Tuning a minibinder against a Nocardiopsis DUF732 protein

The target is a DUF732 domain-containing protein from Nocardiopsis, possibly just one domain of it. Its site is mostly helical, with nonpolar side chains bordered by charged and polar ones. All structures and binding effects here are computed, not measured, and may be mistaken.

Target sequence: MAHPRALAAMTAVLLALTAGCSAYDEDAHRSDVADVLGVDPDEMDDQTWQELRETADTVCASDERQFSLGATALSDGGDPARALSVRRVHVEHVCPDRLDEYDDVVRGLTY

Starting binder, 69 residues: PTEAEIEAAAERLTREFDEGDQREADEIRANADKMPPEEVQLRLNALKESADLRGSIRLILLRKELRNA

The two are predicted to dock like this:
């Protein structure tokens, strides 16, 4: 039985996969949001940035229905293109696995 | 602009922002008998997310404009 070789191969693959995982980079997230807003990251005060950053947690914790309705609500409000772009930056940095889902939702919106 | 003018503009914008969101919430509640209760809650949640995100954006842009004025 070749269990020791199979076990060792599985262990090596798992270690390589974990070593390749991206970590969340809040400075990059803040910088990308600042770019969408046309400001420098330093021009966002830390308290307001934290409040905006926390909305990313709400977005990424949403089930499929809430995820879609959140985008629809932004499309119905003022400055929808910029708001939807900031929401996209949130998804890209905090729940990137949902970025294709987000783009599909936004593609169906009129604004 | 003077510091007093800046404070007045910021307070006015904050008040107008809250009133708009309240009107939208009131419209959802006024139509609640035409939809399932779960849907009412989902739409109110989406409005709150939208208001929080858009509100933070507006504060950032307002502070930049007032700082540079």
């Amino acid at each position: 039985m070749a269990h020791p070789r199979a076990l060792a191969a599985m262990t090596a693959v798992l270690l390589a996969l974990t070593a390749g995982c991206s970590a969340y980079d809040e400075d990059a997230h803040r910088s990308d949001v600042a770019d969408v807003l046309g400001v420098d990251p330093d021009e966002m005060d830390d308290q307001t940035w934290q409040e905006l950053r926390e909305t990313a947690d709400t977005v990424c914790a949403s089930d499929e229905r809430q995820f879609s309705l959140g985008a629809t609500a932004l499309s119905d409000g003022g400055d929808p293109a910029r708001a939807l772009s900031v929401r996209r930056v949130h998804v890209e940095h905090v729940c990137p696995d949902r970025l294709d889902e987000y783009d599909d939702v936004v593609r169906g919106l009129t604004y | 602009p003077t510091e007093a003018e800046i404070e007045a503009a910021a307070e006015r914008l904050t008040r107008e922002f809250d009133e708009g969101d309240q009107r939208e919430a009131d419209e959802i509640r006024a139509n609640a008998d035409k939809m399932p209760p779960e849907e009412v809650q989902l739409r109110l949640n989406a409005l709150k997310e939208s208001a929080d995100l858009r509100g933070s954006i507006r504060l950032i842009l307002l502070r930049k404009e007032l700082r540079n004025a």

The binder meets the site with its second helix, where all substitutions fall unless noted. Target residues are always marked as such. The starting design is the first current lead.

1. Is R63Q predicted to be harmful or helpful? Result: Neither, apparently. Arginine forms a salt bridge with target D45, whereas glutamine hydrogen-bonds to target T48. K64 loses its bridge to target E43, but R54 and R67 gain hydrogen bonds to the target backbone, so the exchanges may cancel. The current lead stays.

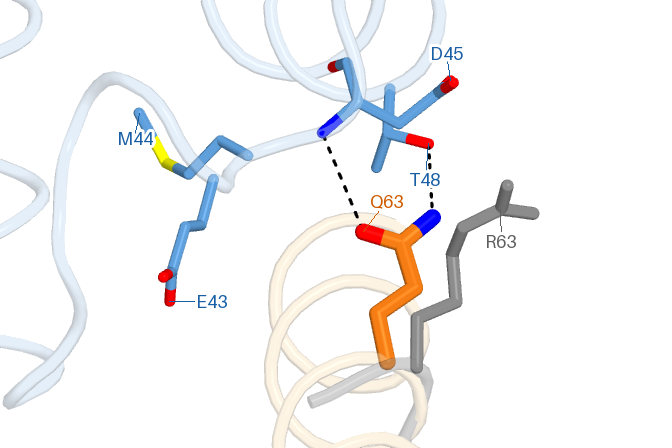
R63Q near target E43, D45 and T48, with the old side chain gray, the new one orange and target residues blue. Each close-up shows one of several predicted models, with close polar atoms joined by dashes; the discussion ignores those that don't recur across predictions.

2. Does E39M/L42M/K64E leave the target bound more firmly in the model? Result: No, far less firmly, and it is dropped. Previously E39 pairs with target R65, L42 rests on target L69, and K64 pairs with target E43. The variant has no reliable placement. Losing both salt bridges and putting an acid beside target E43 could explain this, though no substitution is tested alone.

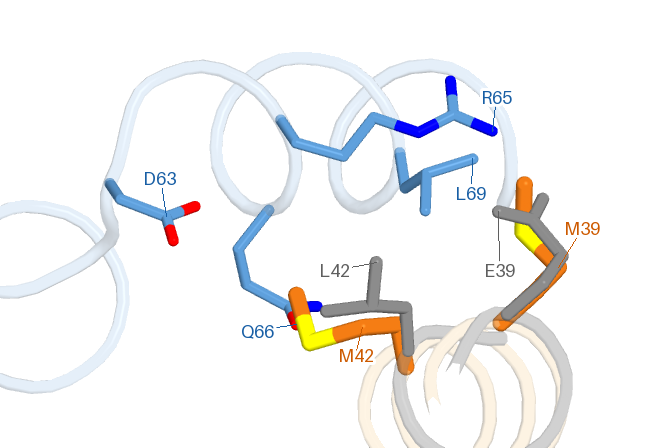
L42M and E39M overlaid on the earlier pose, near target R65, Q66 and L69.

3. Is L53K/I57H/L59Q a predicted upgrade? Result: No, a large downgrade, and it is discarded. L53 lies against target T55, L74, A83 and R87, I57 against target L37, L52 and V86, and L59 against target T48. No convincing complex emerges after the change. Polar side chains probably suit this greasy surface poorly, but the blame cannot be divided.

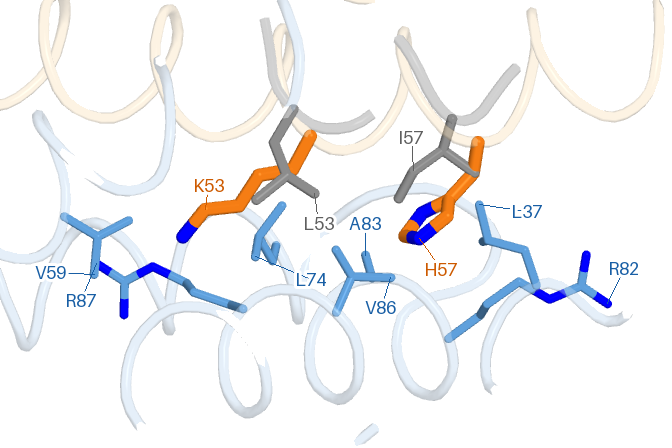
L53K and I57H overlaid on the earlier pose, near target L37, L74, A83, V86 and R87.

4. If the current lead acquires A51F, which way is binding expected to move? Result: Probably nowhere, so the lead stands. Neither alanine nor phenylalanine touches the target consistently. L42 and N45 pick up target Q66 while S50 leaves target L74, but the ring itself finds no partner.

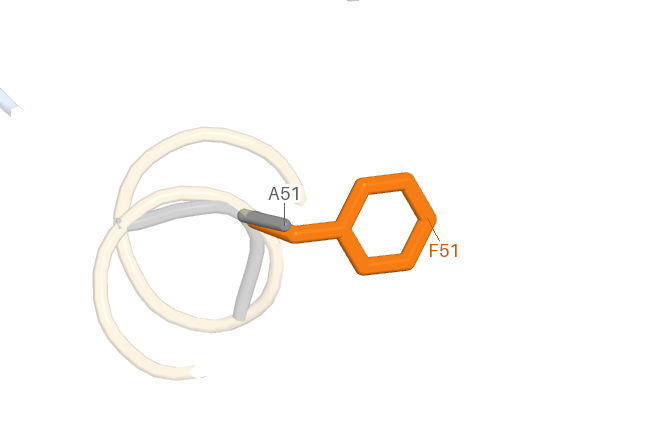
A51F, with no target residue close enough to draw.

5. Does R67K look harmful or helpful in the model? Result: Neither, apparently, and it is not kept. Arginine only grazes target E43, while lysine forms a salt bridge with it. K64 meanwhile stops packing against that glutamate, so the two lysines may simply be sharing one partner.

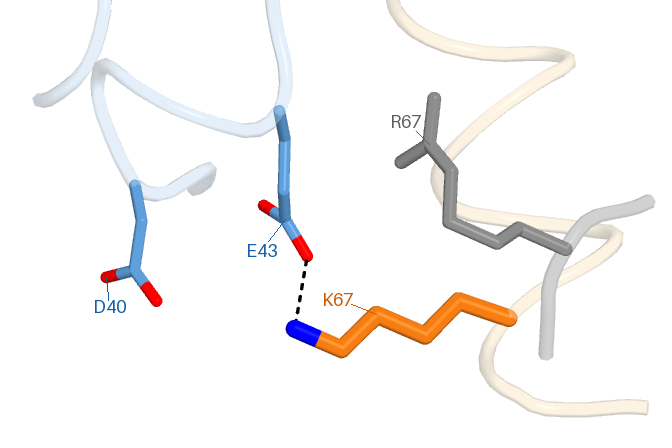
R67K near target D40 and E43.

6. Is S56P expected to hold the target more firmly? Result: Yes, more firmly, and it becomes the current lead. Serine touches target L52, while proline covers both target E51 and L52. R23 gains a hydrogen bond to the backbone of target D76, and N45 one to target Q66, although S50 and L53 lose some packing. Proline usually strains a helix, but here its nonpolar ring, perhaps with a small bend, seems to improve the fit.

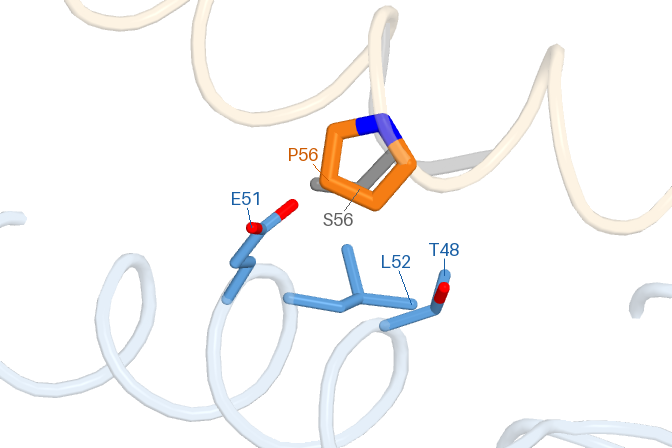
S56P near target T48, E51 and L52.

7. Is D52A an upgrade by prediction? Result: No, more of a sidegrade, and the lead is unchanged. Aspartate and alanine both just brush target T55, suggesting that the charge contributes little.

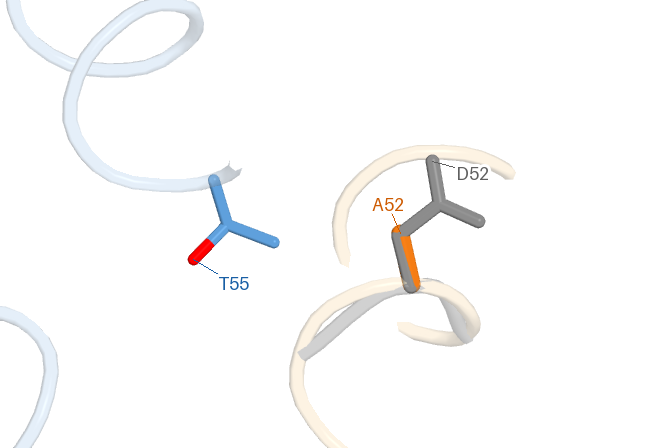
D52A beside target T55.

8. Which way would L53T/L59M/R63E move predicted binding? Result: It probably stays flat, so the set is left out. L53 touches target L74 and A83, while threonine reaches only the former. Either residue at 59 skims target T48. Glutamate at 63 gives up arginine's bonds to target D45 and T48. The contacts do not explain why these losses cost so little.

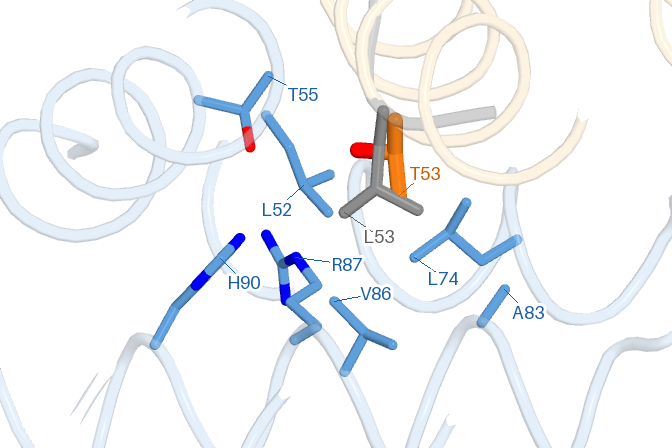
L53T near target T55, L74, A83 and R87.

9. Is N45R likely to be harmful or helpful? Result: Neither, apparently, in the prediction, and asparagine stays. Its hydrogen bond to target Q66 gives way to a glancing arginine contact, while L53 gains packing against target R87. That hydrogen bond looks dispensable.

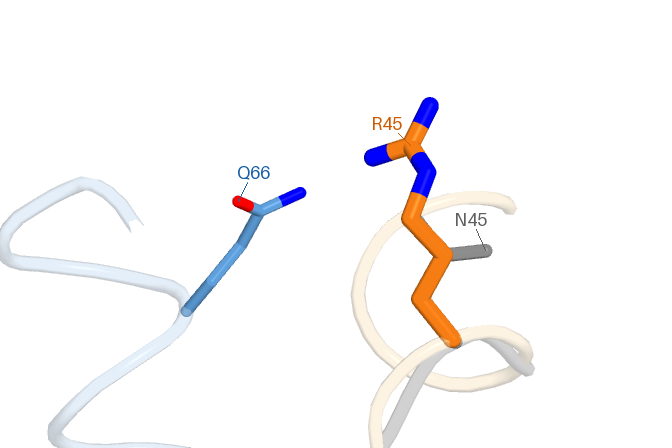
N45R beside target Q66.

10. Does E38P give a firmer modelled grip? Result: No, a far weaker one, and it is rejected. Neither residue makes a lasting target contact, yet the binder shifts. R23 and N45 lose their hydrogen bonds, A46 leaves target L69, and E24 approaches the like-charged target D76. A third consecutive proline may distort the start of the second helix.

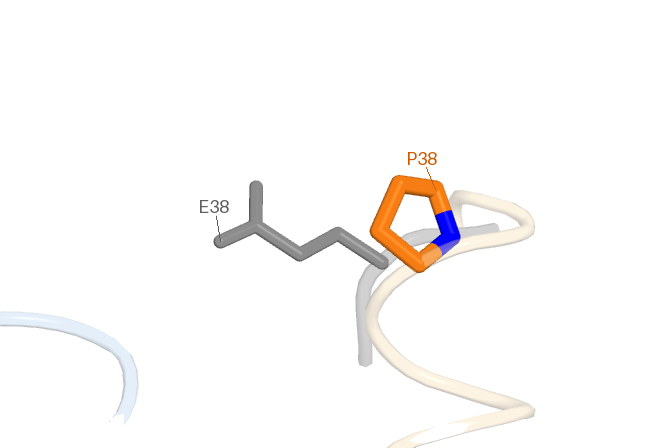
E38P with the old binder overlaid on the new pose and no target residue close enough to draw.

11. Is D52L a computed upgrade? Result: No, a steep downgrade, and it is set aside. Aspartate scarcely meets target T55, whereas leucine presses on target E51 and L52. The binder moves, losing the R23 and N45 hydrogen bonds and the contact of A46 with target L69. Since alanine is tolerated, the larger nonpolar side chain probably gains its packing by pulling the helix out of place.

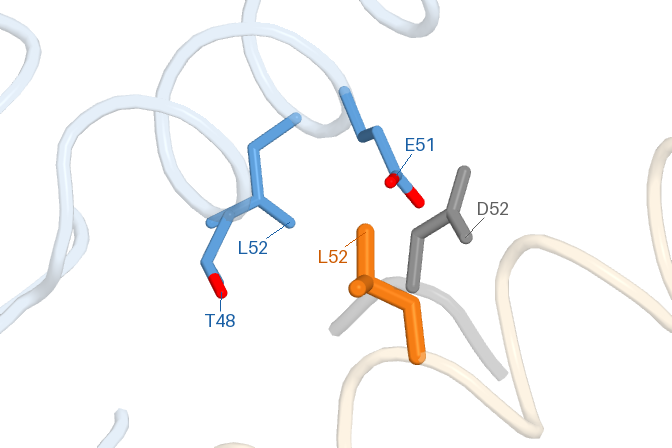
D52L with the old binder overlaid on the new pose, near target T48, E51 and L52.

12. Where would A46S/L61F/R67A take predicted binding? Result: Sharply downward, most likely, so the lead stands. Position 46 leaves target L69 for target A73 and L74, with a hydrogen bond to the backbone of target G70. Position 61 loses target R82, and 67 loses its bridge to target E43. The binder shifts and L53 comes off target L74. Any of the three could be responsible.

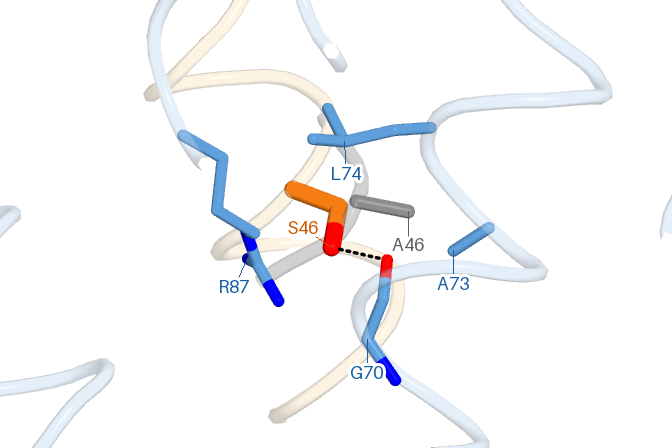
A46S with the old binder overlaid on the new pose, near target G70, A73 and L74.

13. Is D52I harmful or helpful in the prediction? Result: Very harmful, apparently, and it is dropped. Isoleucine trades aspartate's faint touch on target T55 for packing on target E51 and L52. The binder shifts and sheds the same R23, N45 and A46 contacts as with leucine, strengthening the inference that nonpolar bulk here displaces it.

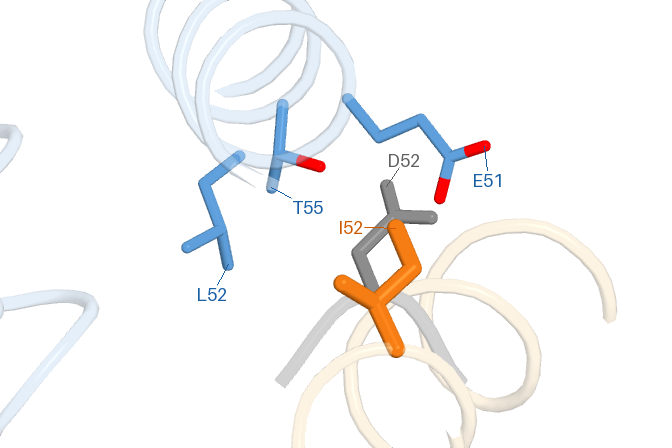
D52I with the old binder overlaid on the new pose, near target E51, L52 and T55.

14. Is R12E/N45H/D52A predicted to bind more firmly? Result: Yes, more firmly, and all three enter the current lead. Position 12, in the first helix, has no stable target contact either way. Histidine packs against target Q66 where asparagine hydrogen-bonded, position 52 still brushes target T55, and L61 gains target L37. D52A alone is neutral, which points toward the other two or the combination, without settling the credit.

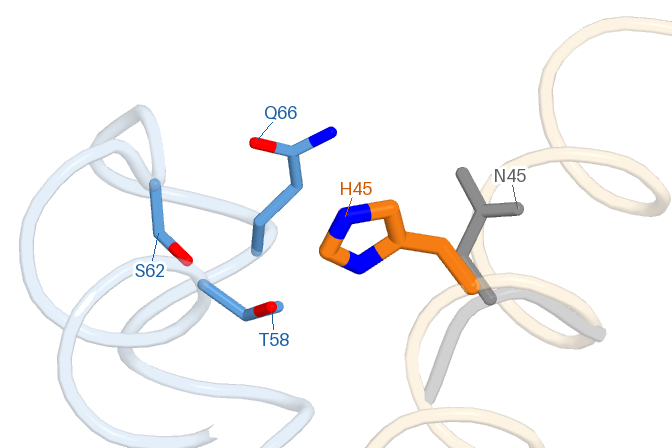
N45H near target T58, S62 and Q66.

15. Is G55L an expected upgrade? Result: Yes, an upgrade, and it joins the current lead. Neither residue holds a target contact. L53 regains target T55, while R23 loses its hydrogen bond to target D76. Leucine favors helices far more than glycine does, so it may steady the backbone beside P56.

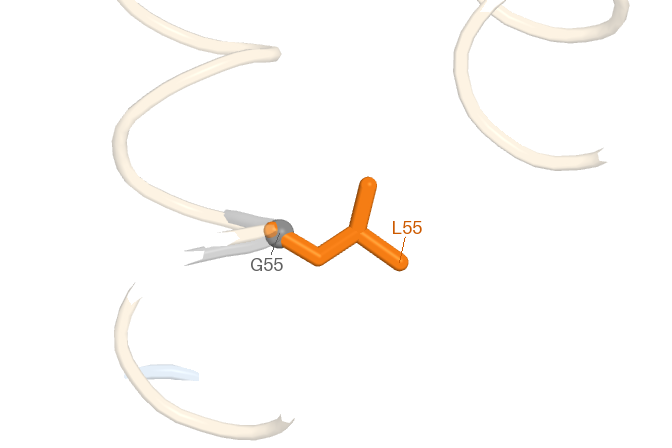
G55L, with no target residue close enough to draw.

16. If the current lead takes on R54E, which way does modelled binding go? Result: Probably nowhere, and arginine stays. Both side chains lie against target L74, which S50 now also touches. Indifference to charge reversal suggests that the contact relies on the side chain's carbon stem.

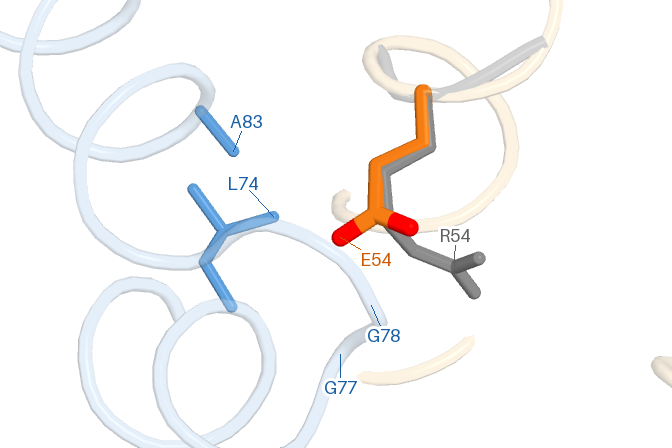
R54E near target L74, G77, G78 and A83.

The best design is the lead from trial 15. It carries R12E/N45H/D52A/G55L/S56P and is predicted to bind far better than the start, with a confidently modelled interface.

Final sequence: PTEAEIEAAAEELTREFDEGDQREADEIRANADKMPPEEVQLRLHALKESAALRLPIRLILLRKELRNA

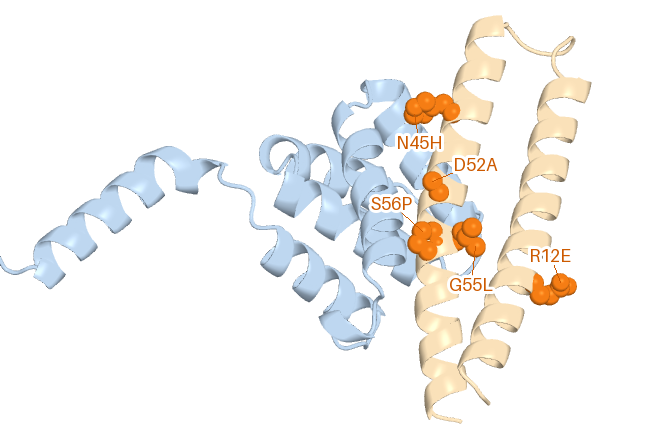
The final complex, with the target pale blue, the binder pale orange and side chains that differ from the start as orange spheres.

The predictions favor a nonpolar core along the second helix. L53 sits on target T55, L74, A83 and R87, while I57, I60 and L61 cover target L37 and neighbors including target V39, M44, L52, R82 and V86. Proline at 56 fits against target E51 and L52, with helix-favoring leucine at 55. Toward the helix start, L42 and H45 meet target Q66, and small A46 meets target L69.

Complementary charges frame this core: E38 pairs with target R65, E49 with target R87, K64 with target E43, and R63 with target D45, although positions 63 and 54 tolerate other charges. The models favor alanine or aspartate at 52 and argue against leucine or isoleucine there, and against proline at 38. With less certainty, since these come from grouped substitutions, they warn against making the core broadly polar, placing an acid at 64, or combining serine at 46, phenylalanine at 61 and alanine at 67.